The target was a DUF192 domain-containing protein from Archaea.

Target sequence: MAIRAPNGTERTTVRVAVADTQAERYEGLSGTAPLDDGEGLLFVHDRESTHAYVMRGMQYPLDIVFVADNGTVTRIHHASLPPAGAGGGDLTRYRGYGRFVLEVPRGYTNRTGVAPGDQVRVPERYR

Starting minibinder sequence: SPYNFKTVEELAEFLVKLFEELVKTGDMEGLEKKIQELVANPQNAKLLREVMEKYMGPGGYFPVDLTEEEYKLMVKVLRVIDKVLKEADEANQ

Predicted complex (target, then binder):
Amino acid sequence: MAIRAPNGTERTTVRVAVADTQAERYEGLSGTAPLDDGEGLLFVHDRESTHAYVMRGMQYPLDIVFVADNGTVTRIHHASLPPAGAGGGDLTRYRGYGRFVLEVPRGYTNRTGVAPGDQVRVPERYR
Amino acid sequence: SPYNFKTVEELAEFLVKLFEELVKTGDMEGLEKKIQELVANPQNAKLLREVMEKYMGPGGYFPVDLTEEEYKLMVKVLRVIDKVLKEADEANQ
């Protein structure tokens, strides 16, 4: 899955698994071993809207990249692990507008130059 | 179907009771059968999707204070609901 600057320069290519059911989105990457650079999880929503993400049960920090239906990066959060023993009501809500959300290792967007306004080529089968 | 829910809140309360019973008994097969009976009515299937969207957001977004074991069980319940809803949609095509 390619990500390009507005001028067409390629920032990176990310190999993604997909979370496109309610259970898959709810679980996310919780309890998983750390992703390597260039790996990600693509969350697919039925519609473009404001969505909120939490870091429940995560073992490593993430960059959370919100993507509009047209592929434009709208927001990037550099998300931290929650405090040990944090209850559900205490979890930080990472909000953004989009139809797709890409989770990658924290710092990956800075290391590759991915920024708001960039273009993510989401495969047609997820549209 | 013996299930006649009018609101998202009525169905959500019923699902909480089903989950509490599952925690006590471990009877996932019984839970699956009840969800299958529930979604045999397309109106209840629609309400169930609305409950999931409202309360079961990404990354565990709607957290009640669940133990780690209850969280794992909730993920399994969501997988059953996803499967049963998919099967119901296919039967209605």

All structures and binding outcomes described here came from a prediction model and were not measured.

## Variant 1: Y61, P63, D82

The binder edits were Y61->H, P63->V and D82->E. In the binder's loop, Y61 lay against target A52 and R93, and P63 grazed target G88 and G89. D82, in helix 4, touched target Q22 and hydrogen-bonded to T21 and the A23 backbone.

The predicted consequence was greatly weakened binding, so the starting design stayed. The model could not place this variant reliably, leaving no contacts to show which edit mattered.

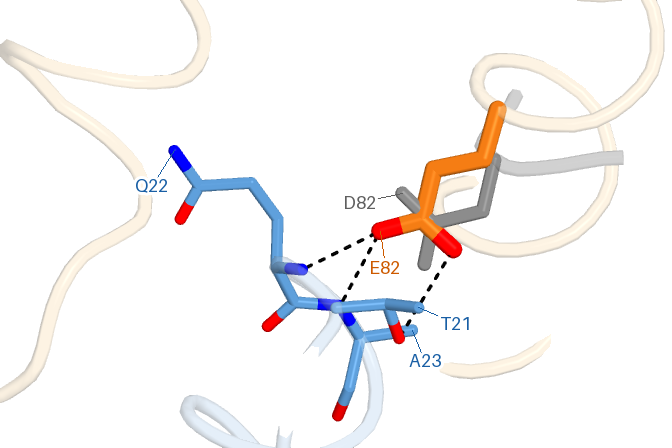
D82->E near target T21, Q22 and A23, with the old side chain gray, the new one orange and target residues blue. In every panel, a dashed line is a polar contact in that particular model; the text counts only contacts that most of the models share.

## Variant 2: G59, Y61, V75

The binder received G59->W, Y61->I and V75->S. G59 made backbone hydrogen bonds with target R25 and Y26, Y61 touched target A52 and R93, and V75 in helix 4 rested on target Y26.

The computed outcome was a steep decline in binding, with no dependable pose, and the edits were dropped. The loop may need glycine's small size and backbone freedom at 59, although that edit was not isolated.

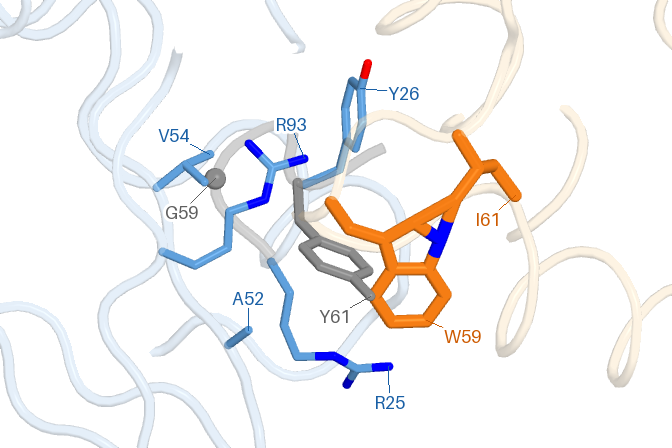
G59->W and Y61->I, overlaid on the earlier design's pose, near target R25, Y26, A52, V54 and R93.

## Variant 3: P63, D65

P63->S and D65->T changed loop residues that only brushed the target's glycine stretch, G87 to G89.

Predicted affinity was essentially unchanged, and the starting design stayed. S63 reached target Y26 and R56, T65 grazed target G88, and binder V64 gained a backbone hydrogen bond with that glycine. The added contacts brought no clear benefit.

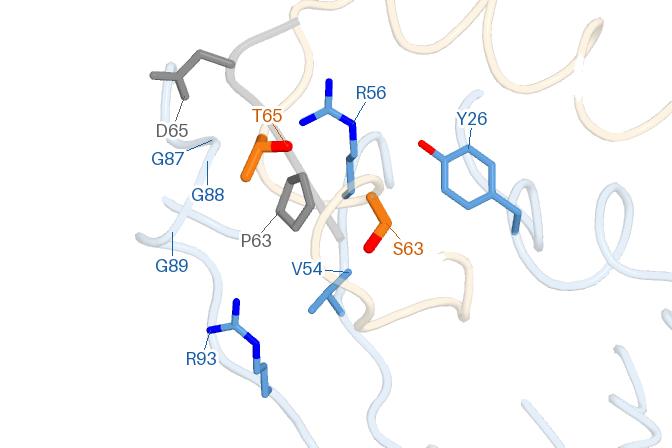
P63->S and D65->T near target Y26, V54, R56 and G87 to G89.

## Variant 4: M56, Y71

Next came M56->E and Y71->F. M56, in helix 3, touched target Y26 and made a backbone hydrogen bond to Q22. Y71, in helix 4, lay against target Y26 and R56.

In the model, the pair left binding about the same and was not kept. The pose shifted, E56 formed a salt bridge with target R25, and F71 added target S30. The hydroxyl of binder Y71 therefore looked dispensable.

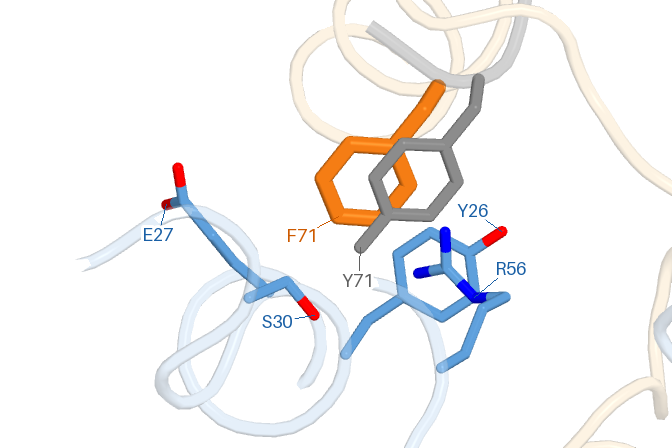
Y71->F beside target Y26, E27, S30 and R56.

## Variant 5: L78

L78->I changed a helix 4 residue that sat against target A23 and Y26.

The predicted consequence was stronger binding, making this the best design so far. I78 kept both contacts and added target Q22. Binder Y61 and P63 gained backbone hydrogen bonds to target Y26 and G89 respectively, while binder D82 lost its bond to target T21. Isoleucine branches closer to the backbone than leucine, which may have seated it better against the target helix.

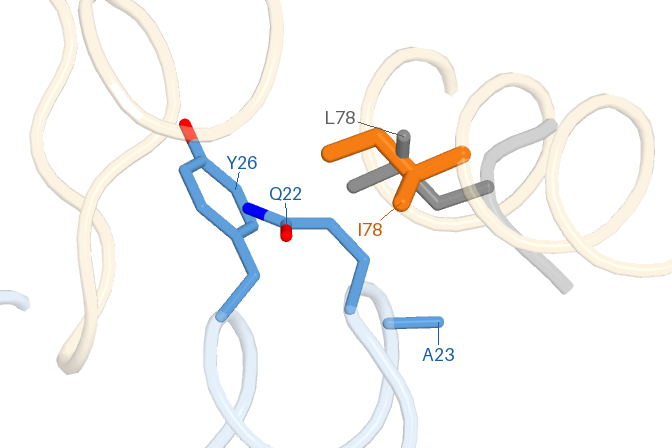
L78->I beside target Q22, A23 and Y26.

## Variant 6: D65, L66

The loop received D65->E and L66->I. D65 touched target G87 and bonded to the G88 backbone, near the like-charged D90. L66 made a backbone hydrogen bond to target R56.

The outcome was a large decline in modelled binding, and both edits were discarded. Neither new residue held a steady contact, and binder G59 switched backbone partners. Even these conservative swaps may have disturbed the loop's shape.

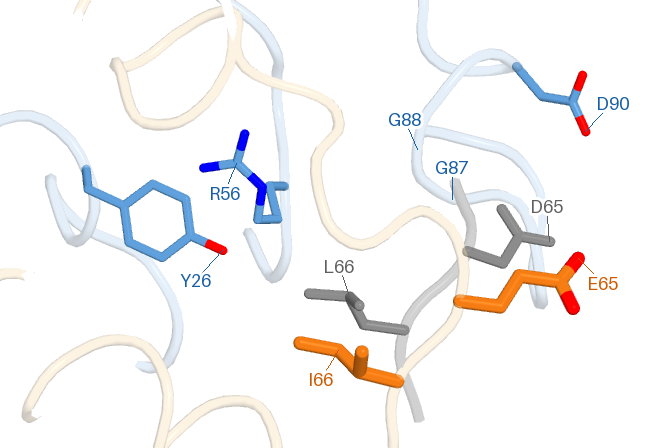
D65->E and L66->I near target Y26, R56, G87, G88 and D90.

## Variant 7: M56, Y61, D82

This variant combined M56->F, Y61->F and D82->L. M56 contacted target Q22 and Y26, while Y61 touched target V54 and hydrogen-bonded to Y26 and R93. D82 bonded to the backbone of target Q22 and A23.

Expected affinity was sharply reduced, no reliable pose emerged, and nothing was kept. Leucine's side chain cannot accept hydrogen bonds, a plausible cost at 82, but the other edits could also have contributed.

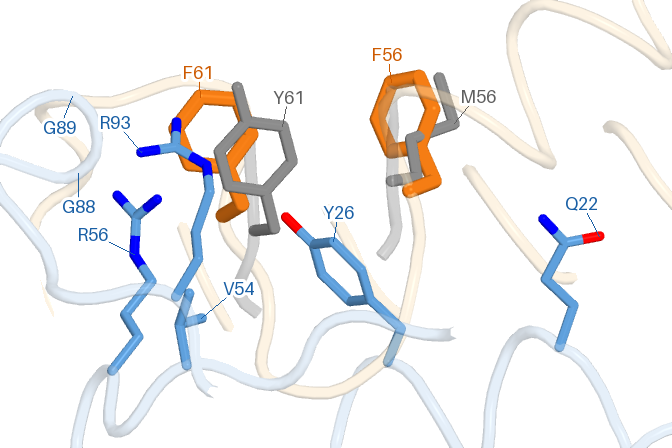
Y61->F and M56->F near target Q22, Y26, V54 and R93.

## Variant 8: E53, M56, D65

The edits were E53->D, M56->R and D65->K. E53, in helix 3, formed a salt bridge with target R47 close to D46. M56 contacted target Q22 and Y26, and D65 met target G87 and G88.

In the model, these left the binder far worse at binding and were dropped. Without a trustworthy pose, the cause remained unclear.

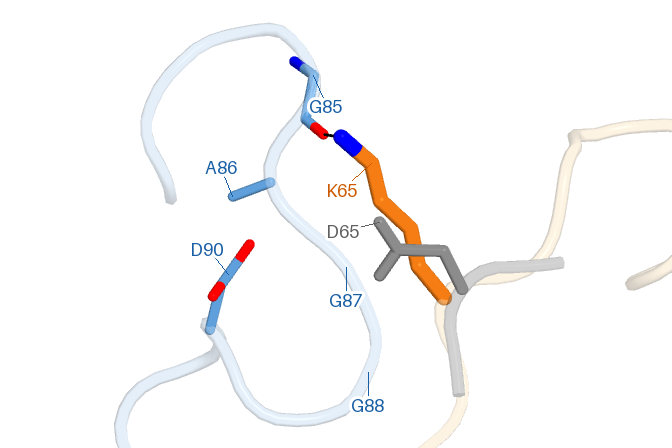
D65->K near target G85 to G88 and D90.

## Variant 9: M74

M74->F replaced a helix 4 residue resting on target Y26.

The computed consequence was much weaker binding, so methionine stayed. F74 still touched target Y26, but binder Y61 lost its hydrogen bonds to target Y26 and R93. A rigid ring probably fitted this spot less well than flexible methionine and disturbed the loop.

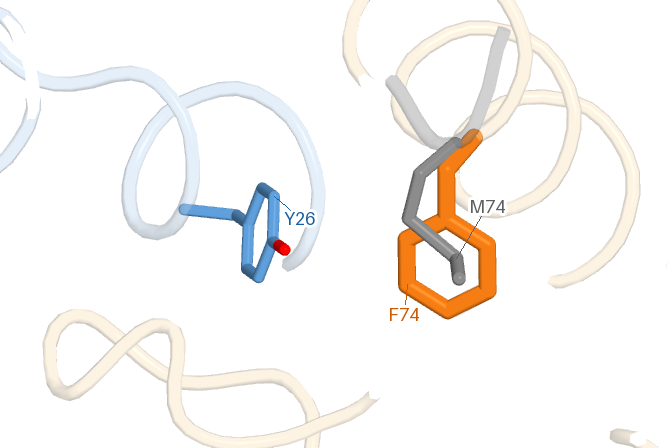
M74->F beside target Y26.

## Variant 10: L66, D82

The binder received L66->W and D82->V. L66 made a backbone hydrogen bond to target R56, and D82 bonded to the backbone of target Q22 and A23.

The predicted outcome was a severe decline in binding, and neither edit was kept. W66 had no stable contact and V82 only grazed target Q22. Losing the hydrogen bonds at either position could explain the drop.

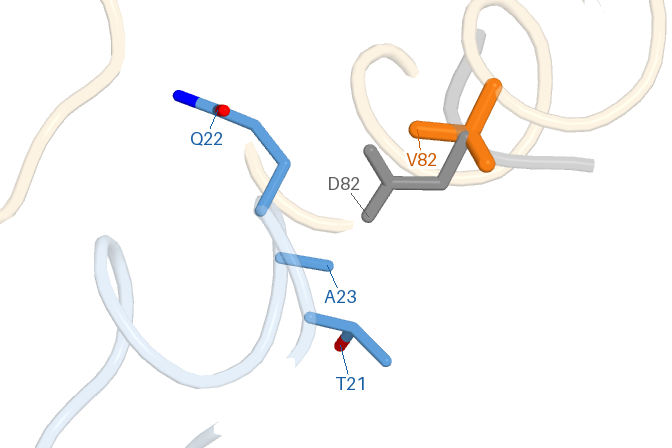
D82->V near target T21, Q22 and A23.

## Variant 11: M56

M56->F now appeared alone, at the methionine that touched target Y26 and made a backbone hydrogen bond to Q22.

Modelled affinity was reduced, and the edit was dropped. F56 kept both interactions, so the contacts did not explain the loss. The decline was smaller than in variant 7, suggesting that the edits at 61 or 82 had added to the damage there.

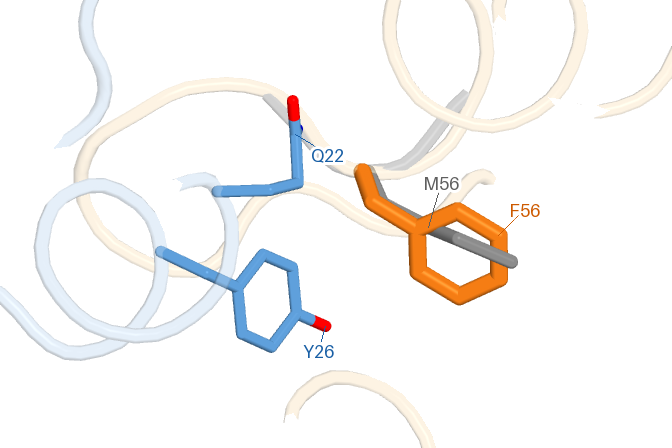
M56->F beside target Q22 and Y26.

## Variant 12: E53, G60, Y61

The edits were E53->G, G60->V and Y61->P. E53 paired with target R47, G60 and Y61 made backbone hydrogen bonds to target Y26, and Y61 also contacted target V54 and R93.

In the model, the variant bound far worse and had no convincing pose, so it was discarded. Valine and proline both restrict the backbone and may have distorted the loop, while glycine at 53 could not form the salt bridge.

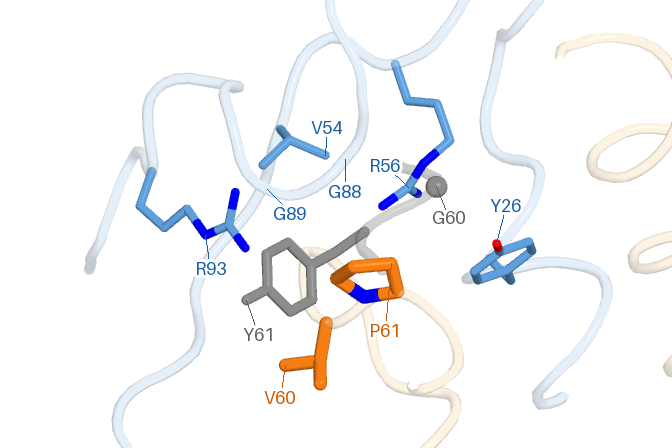
Y61->P and G60->V near target Y26, V54, R56 and R93.

## Variant 13: D65, Y71, D82

This variant combined D65->K, Y71->F and D82->E. D65 met target G87 and G88 near D90, Y71 touched target Y26 and R56, and D82 bonded to the backbone of target Q22 and A23.

The predicted consequence was stronger binding, and all three joined I78 in the best design so far. K65 bonded to the target G85 backbone, F71 added target E27 and S30, and E82 kept its backbone partners while touching target T21. Binder G59 moved from target R25 and R56 to A52 and R93.

Relieving repulsion with target D90 may have helped, but no edit could be credited alone. Each had appeared earlier in a neutral or much poorer variant, so a combination's result need not apply to its members.

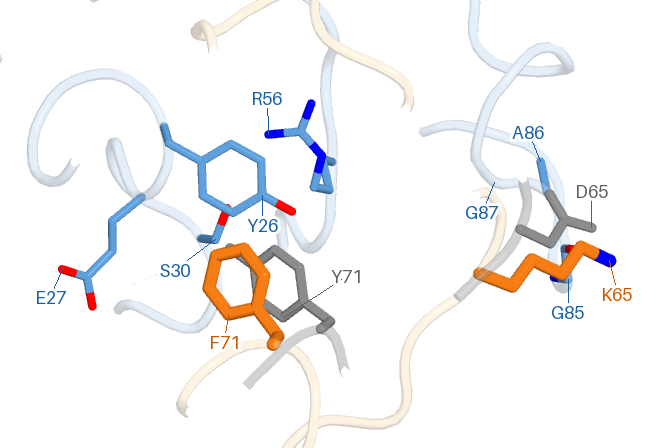
Y71->F and D65->K near target Y26, E27, S30, R56 and G85 to G87.

## Variant 14: M56, F71, V75

The binder received M56->I, F71->N and V75->Y. M56 made a backbone hydrogen bond to target Q22. F71 and V75 both touched target Y26 and E27, with F71 also reaching S30 and R56.

The computed outcome was a decline in binding, and the edits were dropped. I56 added packing on target Q22 and Y26, and Y75 kept the same partners. N71 hydrogen-bonded to target Y26 but lost E27 and S30, perhaps a poor trade for the ring's broad surface.

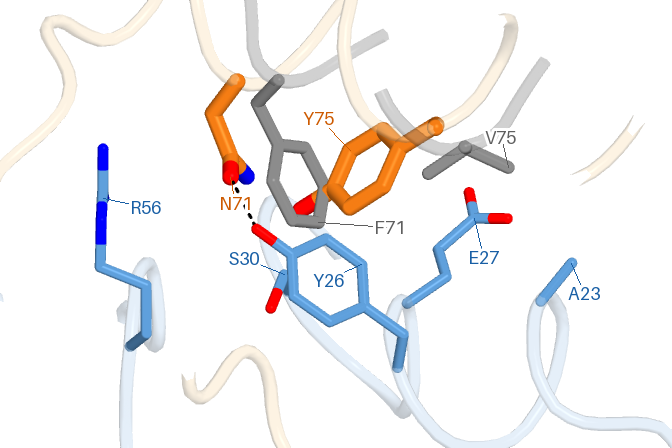
F71->N and V75->Y near target A23, Y26, E27, S30 and R56.

## Variant 15: M52, Y61, K65

The edits were M52->R, Y61->F and K65->R. M52, in helix 3, touched target Q22 and made a backbone hydrogen bond to it. Y61 lay against target G88, G89 and R93, and K65 contacted target G85 and G87.

Predicted affinity was greatly reduced, and nothing was carried forward. R52 lost the hydrogen bond, F61 lost target R93, and R65 lost target G87. These losses may have added up, and a polar group at 61 possibly mattered.

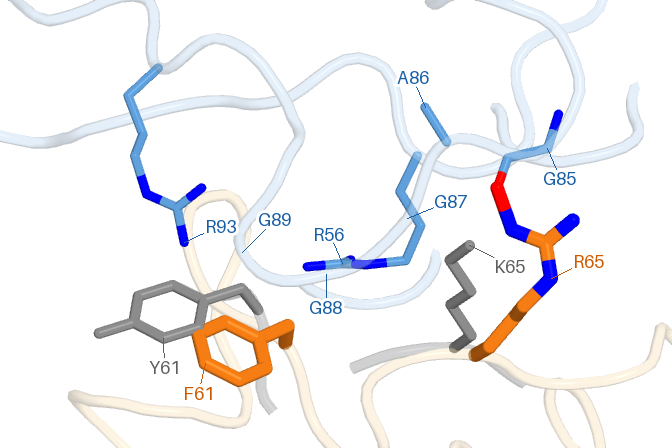
Y61->F and K65->R near target G85 to G89 and R93.

## Variant 16: M52, R79

M52->Q changed the residue against target Q22, and R79->Q changed the helix 4 residue that formed a salt bridge with target E27.

In the model, binding appeared no better or worse, so the best design so far stayed. Q52 preserved methionine's contacts, and Q79 settled against target A23. The salt bridge was apparently not essential.

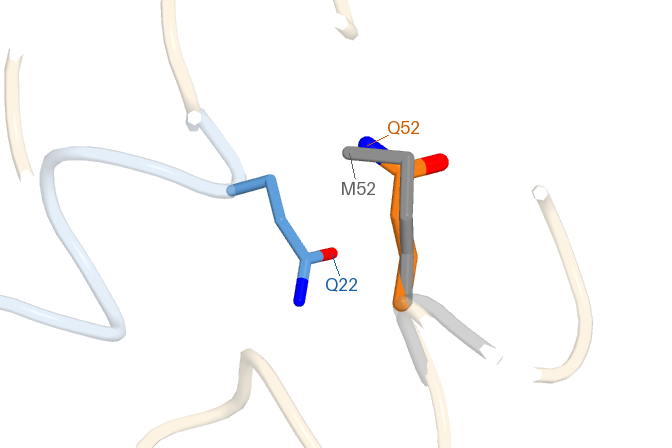
M52->Q beside target Q22.

## Variant 17: M52, G59, V64

This variant combined M52->E, G59->T and V64->I. M52 contacted target Q22, G59 made backbone hydrogen bonds to target A52 and R93, and V64 made one to target G88.

The predicted consequence was far weaker binding with no reliable pose, and the edits were discarded. As in variant 2, a side chain at 59 may have obstructed the close backbone approach, though other edits again came with it.

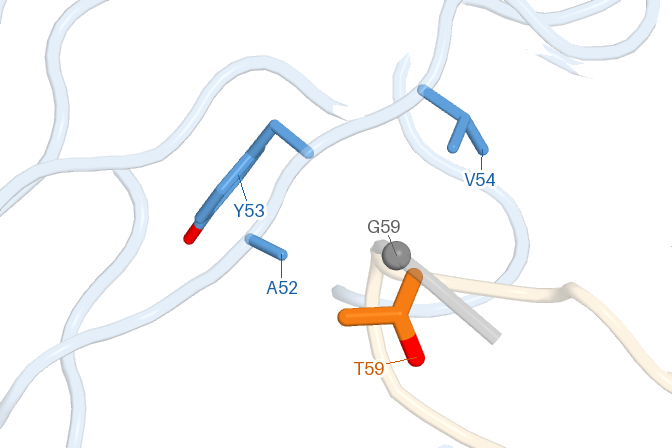
G59->T near target A52, Y53 and V54.

## Variant 18: Y61, R79

The binder received Y61->Q and R79->K. Y61 rested on target G88, G89 and R93, and R79 paired with target E27.

The modelled outcome was an improvement in binding, and both edits were kept. Q61 touched target V54, G89, L91 and R93 and hydrogen-bonded to the D90 and L91 backbone. Binder G57 and F62 gained backbone bonds to target R56 and G89 respectively, while K79 traded the salt bridge for contact with target A23. Glutamine's flexible amide plausibly suited the target loop's exposed backbone, although neither edit was tried alone.

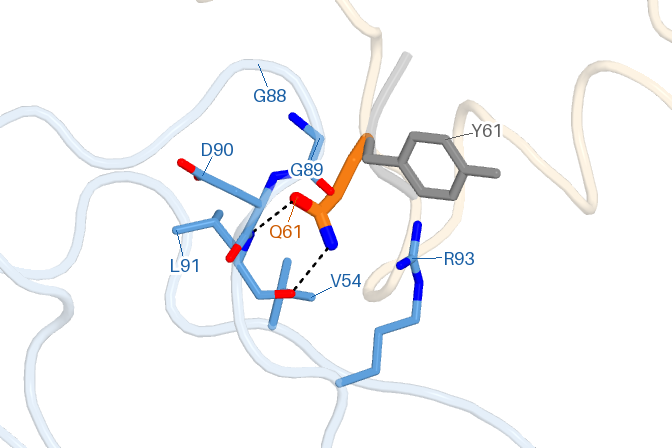
Y61->Q near target V54, G88 to L91 and R93.

## What the predictions favored

Variant 18 was the best design overall, with far better predicted binding than the start. It carried Y61->Q, D65->K, Y71->F, L78->I, R79->K and D82->E.

Final sequence: SPYNFKTVEELAEFLVKLFEELVKTGDMEGLEKKIQELVANPQNAKLLREVMEKYMGPGGQFPVKLTEEEFKLMVKVIKVIEKVLKEADEANQ

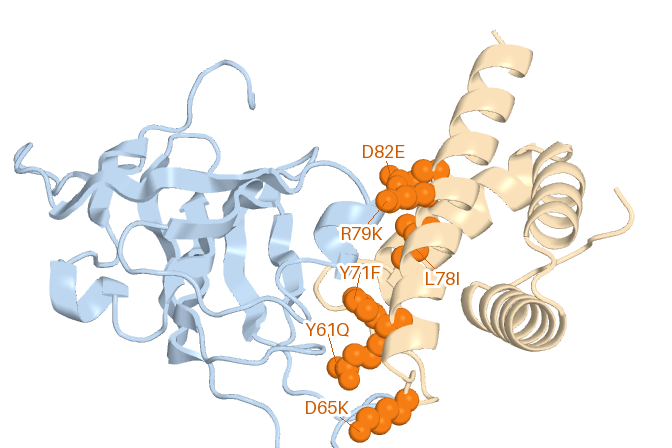
The final complex, with the target pale blue, the binder pale orange and side chains that differ from the start as orange spheres.

The predictions favored a hydrophobic face on binder helix 4 around target Y26: an aromatic ring at 71, methionine at 74, valine at 75 and isoleucine at 78, the only gain traced to a single edit. They also favored an acidic side chain at binder 82 to bond with the backbone of target Q22 and A23. The salt bridge from binder 79 appeared optional.

In the binder's loop, the favored arrangement placed P58 against target R25, F43, H45 and Y53, with glycines at 59 and 60 making backbone hydrogen bonds. Glutamine at 61 and lysine at 65, each introduced alongside other edits, lay along the target's glycine-rich loop.

The predictions disfavored phenylalanine at binder 56 or 74, each tested alone. On the weaker evidence of combined edits, they also argued against replacing binder G59, G60 or L66, putting a small polar residue at 71, or putting a nonpolar one at 61 or 82.